Editing a minibinder against Tight adherence protein D

The target is Tight adherence protein D from the Pasteurellaceae, and the sequence used here may be just one domain of it. Its binding site is a long, mostly helical surface that mixes hydrophobic and polar side chains and takes in a short loop toward the C-terminus.

Target sequence: MYIRNQIQAGAYNEAYLAATDLIFQSPRSSEAYNLRAISLAQLGKLAAAEKDLNKSRELFIHDTIAINNLAMLSILNNDYRNAANLLLPQYLNGSKDSRLIHNLVFALVKAGDTEYALDIIRKEHLNSSPEDLVNALQKTEKSPKVGR

Starting minibinder, 93 residues: DRLRRLLRRLRRYFSRRLFRILRRILRWLEENNPEIARMFIDMFEAARTRRTRAEIFLLALNTFKFLTGRDYDDEENEETIRELEAIMAEEDE

The two are predicted to dock like this:
């Protein structure tokens, strides 16, 4: 699908329009809503992006992709608590999705739940040096402004 | 150039294939999402073990796939993820 090539090339308005056309042709396509959401996020329209990601999630009942993408959008908005809240129920319900677990650990560390993150790292055997991982993840400078 | 110096250091921690992927991701992020690129550069500079560098790499890969609409994995990405997870799980003897 050429929409992804447009996004990678930075042609976000073109990708938005193409994804909107795809939604018109296939209004129940979870992927089309996902692609439009990414285009909107890159254009700085984070609320509209979230709306499309939520629609993508509604269309795909067991879609860890949509949940991971909503969490990623929250992370990009510096809302690490919301990202953890989105991911944690899936983890507790037994998800072994690698992307979900790694995003959850990152979100928990950034949200200040370091001990819970360490417990997950140890239980899931993600890193045999868990404290080094947590320390590295904590070193990101909080951006005061990202052009919001 | 902070990214250039970091990439030079990171080359020795990953295979040639993995390093090319990482360089592509970080350069793309710097050009297209520089605040996100800075976040990953900060984390890589703080990492003290190959295992942690592999975790940060995986986070960067997942971020790149999200930002480019390639979050539906294909077979090549699964192999890369498996390799990184194997590095992350290595224990020191």
């Amino acid at each position: 699908m050429y929409i992804r090539n447009q996004i990678q090339a930075g042609a976000y308005n073109e990708a938005y329009l193409a994804a909107t056309d795809l939604i018109f042709q296939s209004p129940r396509s979870s992927e089309a809503y996902n692609l439009r959401a990414i285009s909107l996020a890159q254009l700085g329209k984070l609320a509209a992006a979230e709306k499309d990601l939520n629609k993508s999630r509604e269309l795909f009942i067991h879609d860890t992709i949509a949940i991971n993408n909503l969490a990623m959008l929250s992370i990009l908005n510096n809302d690490y608590r919301n990202a953890a809240n989105l991911l944690l129920p899936q983890y507790l319900n037994g998800s072994k999705d690698s992307r979900l677990i790694h995003n959850l650990v990152f979100a928990l560390v950034k949200a200040g739940d370091t001990e819970y993150a360490l417990d997950i790292i140890r239980k899931e055997h993600l890193n045999s040096s868990p404290e080094d991982l947590v320390n590295a993840l904590q070193k990101t400078e909080k951006s005061p402004k990202v052009g919001r | 150039d902070r990214l250039r110096r970091l990439l030079r250091r990171l080359r020795r921690y990953f295979s040639r294939r993995l390093f090319r992927i990482l360089r592509r991701i970080l350069r793309w992020l710097e050009e297209n999402n520089p605040e996100i690129a800075r976040m990953f550069i900060d984390m890589f500079e703080a990492a003290r073990t190959r295992r942690t560098r592999a975790e940060i790499f995986l986070l960067a890969l997942n971020t790149f796939k999200f930002l480019t609409g390639r979050d539906y994995d294909d077979e090549e990405n699964e192999e890369t993820i498996r390799e990184l997870e194997a590095i992350m799980a290595e224990e020191d003897e």

The binder meets the target mainly through its helices 3 and 4 and the loops beside them, with further contacts from helices 2 and 5. Every structure and every effect on binding described here is computed, and none is measured. Each mutant is made from the template, meaning the best design so far, and compared with it. The starting design is the first template.

1. The N62->E mutant is predicted to lose affinity for the target. In the template, N62 sits on binder helix 4 and rests against the target's R99. Glutamate next to arginine might look like an easy salt bridge, but the mutant cannot be placed on the target with confidence, so there are no new contacts to explain the loss. The template keeps N62.

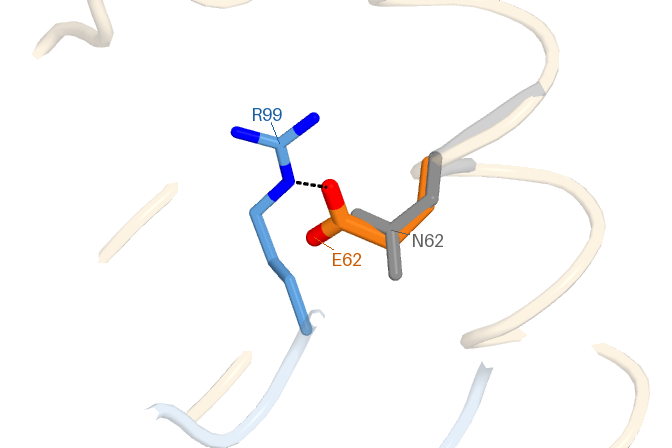
N62->E beside target R99, with the old side chain in gray, the new one in orange and the target's residues in blue. Each close-up shows one of several predicted models, with close polar atoms joined by dashes; the text goes by what most predictions agree on, which may be fewer bonds.

2. The modelled effect of R38->Q on binding is about neutral. This position on binder helix 3 makes no lasting contact with the target as either arginine or glutamine, which probably explains why removing the positive charge matters so little. The edit is not carried forward.

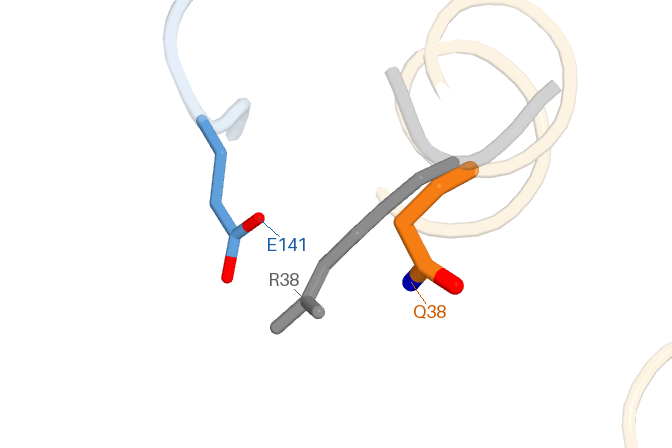
R38->Q, shown with target E141.

3. The A47->W mutant shows far poorer predicted binding. A47 lies in the loop between binder helices 3 and 4, where it only grazes target D132 and A136. With tryptophan there, no reliable bound arrangement emerges. A likely reading is that a space suited to a methyl group cannot hold an indole ring, so a light contact need not mean spare room. Alanine stays.

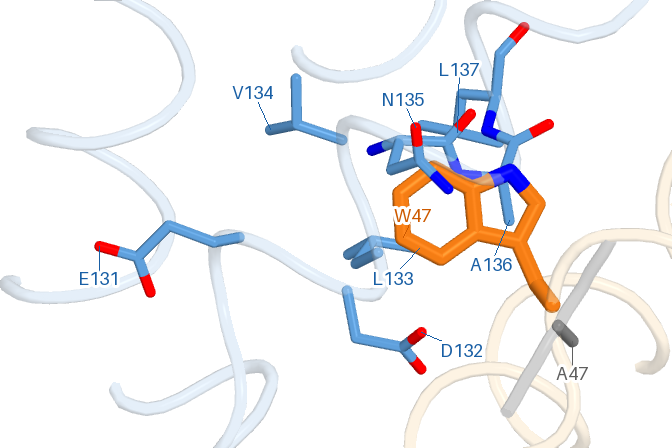
A47->W laid onto the template's pose, with target residues E131 through L137.

4. Quick pass on L59->K: it seems to hurt predicted binding badly. L59, on binder helix 4, lies against the rings of target H102 and F106. The lysine mutant yields no trustworthy complex, so any explanation has to come from the old contacts. Presumably a charged amine pays heavily for giving up water in a spot that suits a nonpolar side chain. Leucine is retained.

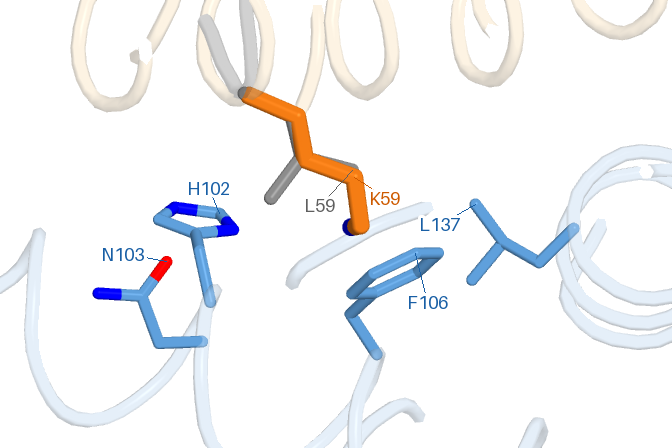
L59->K overlaid on the template's pose, with target H102, N103, F106 and L137.

5. The R51->S mutant is expected to gain a great deal of affinity. R51, near the start of binder helix 4, hydrogen bonds to target S128 and S129 and leans on S128. Serine keeps both hydrogen bond partners and adds target N127, through its backbone as well as its side chain. Nearby, binder T49 now bonds to and touches target S129, and binder R48 settles against target D132, although binder T52 loses its bond to target N127. The short hydroxyl side chain plausibly lets this end of the helix fit the polar target loop more closely. This mutant becomes the template.

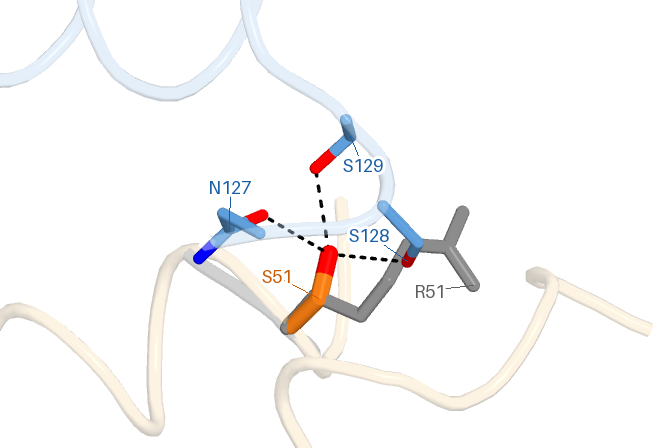
R51->S with target N127, S128 and S129.

6. The computed effect of M88->I on binding is detrimental. M88, on binder helix 5, touches target H102 while its backbone hydrogen bonds to target S128. Isoleucine lies against target N127 instead, and at S128 keeps only the backbone-to-backbone bond. Target S129 also trades a bond with binder T52 for one with binder D92. The shorter, branched side chain may simply be unable to reach the histidine. The template keeps M88.

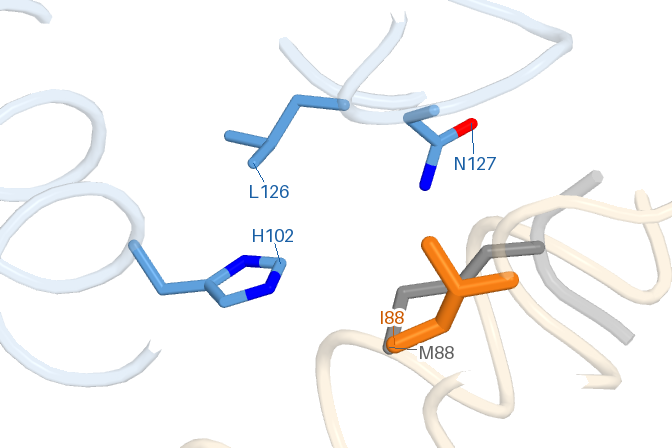
M88->I with target H102, L126 and N127.

7. The E55->R mutant shows much poorer binding in the prediction. E55, on binder helix 4, hydrogen bonds to target H102 and N127 and sits against H102 and L133. Arginine holds on to the H102 and L133 contacts and reaches target L126, touching it and bonding to its backbone, but drops the bond to N127. Binder T49 also loses hold of target S129, and binder S51 loses its backbone bond to target N127, while binder T52 regains a bond there. The longer, oppositely charged side chain seems to disturb the polar network more than its new contacts can repay. Glutamate stays.

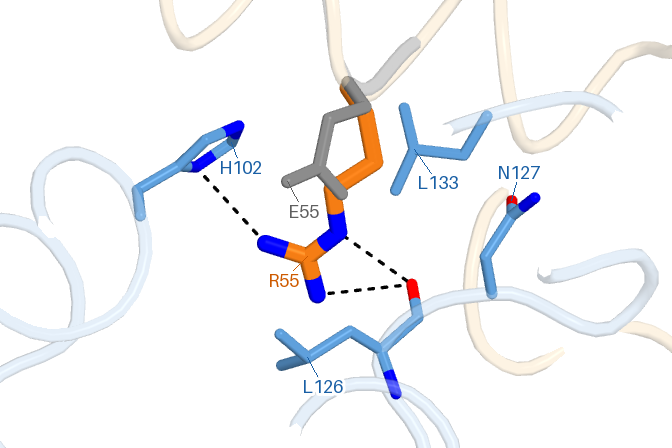
E55->R among target H102, L126, N127 and L133.

8. Quick pass on T63->M: it seems to help predicted binding. T63, on binder helix 4, only brushes target M72, whereas methionine makes proper contact with both M72 and L76 of the target. The likely benefit is that a long, flexible, nonpolar side chain covers hydrophobic surface that threonine is too short to reach. This mutant becomes the template, which now carries S51 and M63.

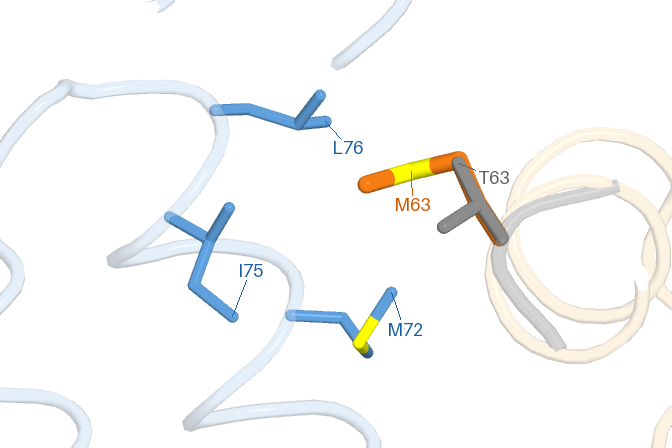
T63->M with target M72, I75 and L76.

9. The S51->L mutant is predicted to lose a lot of affinity. Binder S51 hydrogen bonds to target N127, S128 and S129 from the start of helix 4, and with leucine the binder finds no dependable placement. Leucine's side chain cannot form hydrogen bonds, as both serine and arginine do here, and it is bulkier than serine. Together, the three residues suggest that this spot prefers something both small and polar. S51 remains.

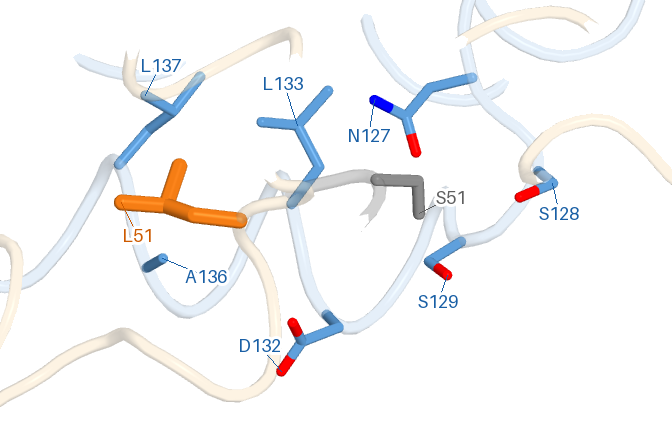
S51->L laid onto the template's pose, with target residues including N127, S128, S129 and D132.

10. The modelled effect of F66->I on binding is unfavorable. F66, late in binder helix 4, spreads its ring across target I38, N69, M72, L73 and L76. Isoleucine keeps N69, M72 and L73 but loses I38 and L76, and the binder shifts on the target. Being hydrophobic is apparently not enough here, and the breadth of the ring probably helps seat the helix. The template keeps F66.

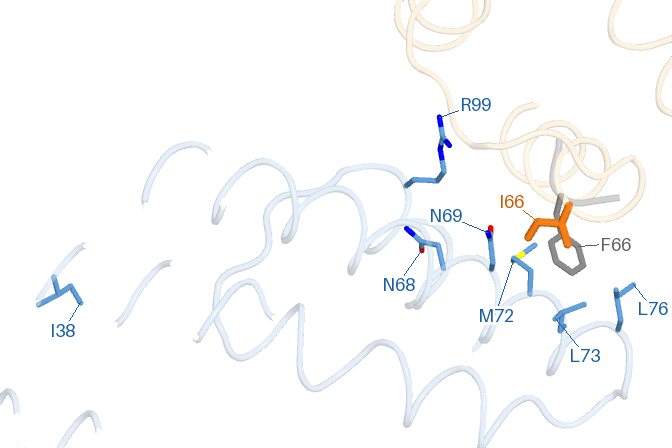
F66->I with target residues including I38, N69, M72, L73 and L76.

11. The E85->W mutant shows essentially unchanged predicted binding. E85, on binder helix 5, hydrogen bonds to target S98. Tryptophan also bonds to that serine and rests against it, and elsewhere binder Y72 picks up a contact with target E31. The position seems to tolerate very different side chains, perhaps because it has open space around it. The edit is not adopted.

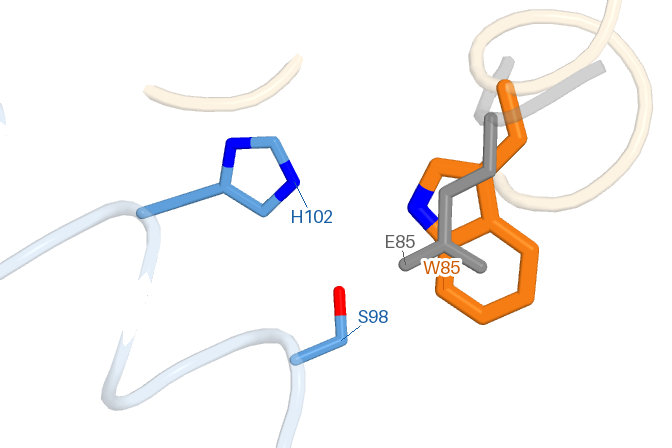
E85->W with target S98 and H102.

12. Quick pass on D42->Q: it seems neutral for predicted binding. D42, on binder helix 3, makes only glancing contact with target K139 and T140, while glutamine lies more fully against T140. A modest contact at the edge of the site probably adds too little to matter. The template is unchanged.

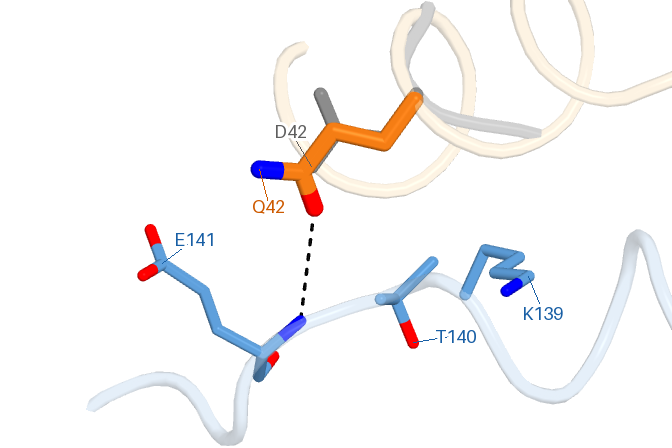
D42->Q near target K139, T140 and E141.

13. The G69->D mutant is expected to keep about the template's affinity. G69, in the loop after binder helix 4, bonds to target R4 through its backbone. Aspartate retains that bond, adds a salt bridge to R4 and a hydrogen bond to target N34, and touches target R4, L35 and I38. It also brings its negative charge close to target E31. That repulsion, or the loss of glycine's backbone freedom, may cancel the gains. The template keeps G69.

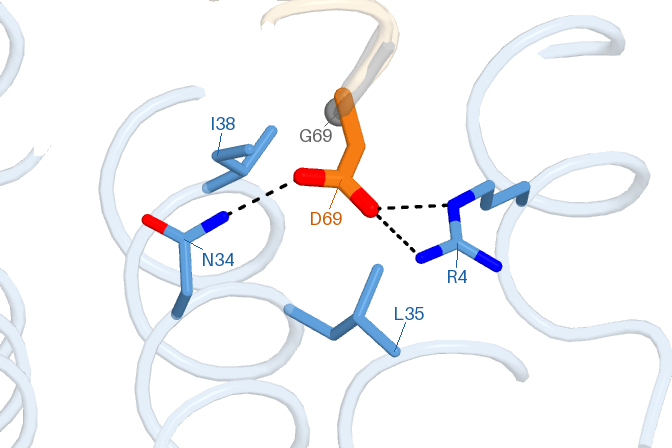
G69->D with target R4, N34, L35 and I38.

14. The computed effect of L58->M on binding is detrimental. At this position on binder helix 4, leucine and methionine both lie against target H102, so the direct contact does not explain the result. Elsewhere, binder E55 loses its bond to target N127, and like charges draw close: binder D42 to target E141, and binder K65 to target R99. These changes may outweigh a new contact between binder Y72 and target E31. Leucine stays.

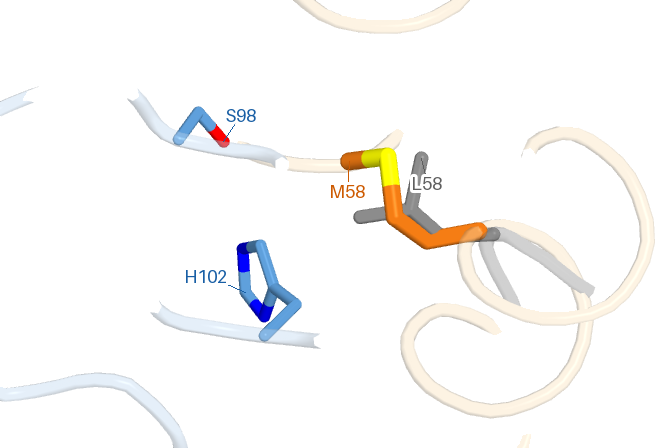
L58->M with target S98 and H102.

15. The M43->L mutant shows far poorer modelled binding. M43, on binder helix 3, fits against target F106, A136 and L137. Leucine keeps L137 and picks up target T140 but loses F106 and A136, and binder L67 comes away from target L76. The swap looks conservative, yet this patch seems to need the reach and flexibility of an unbranched side chain. The template keeps M43.

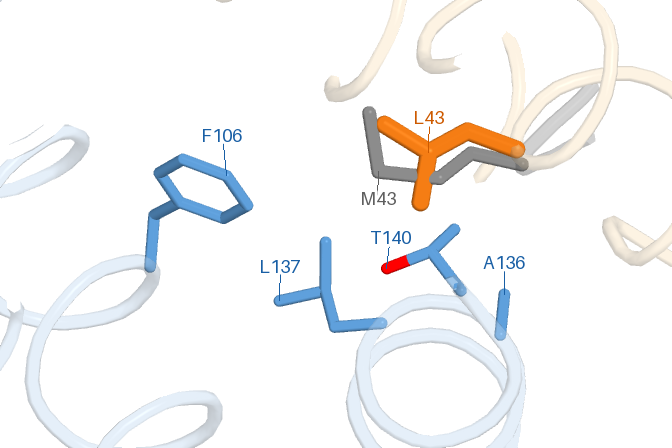
M43->L with target F106, A136, L137 and T140.

The best design overall is mutant 8, which carries R51->S and T63->M. It is predicted to bind far better than the starting design, and its interface is modelled with confidence.

Final sequence: DRLRRLLRRLRRYFSRRLFRILRRILRWLEENNPEIARMFIDMFEAARTRSTRAEIFLLALNMFKFLTGRDYDDEENEETIRELEAIMAEEDE

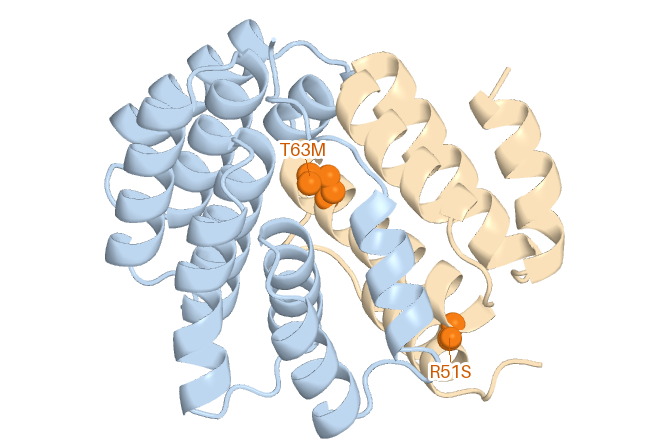
The whole final complex, with the target in pale blue, the binder in pale orange and the side chains changed by R51->S and T63->M as orange spheres.

So what does this target want? At its N127 to S129 loop, the predictions favor a small hydrogen-bonding side chain at binder position 51, with serine well ahead of arginine and leucine. They also favor glutamate over arginine at binder position 55, where it links target H102 and N127.

On the hydrophobic surfaces, the predictions reward shape and reach. Around target M72 and L76, that means methionine at binder position 63 and the broad ring of binder F66. Around target H102, F106 and L137, it means methionine at binder positions 43 and 88 and leucine at 58 and 59. Even swaps among nonpolar residues cost predicted affinity there.

The predictions argue against a bulky residue at binder position 47, lysine at 59 and glutamate in place of N62. Binder positions 38, 42, 69 and 85 tolerate the edits tried but gain nothing from them, even where contacts are added.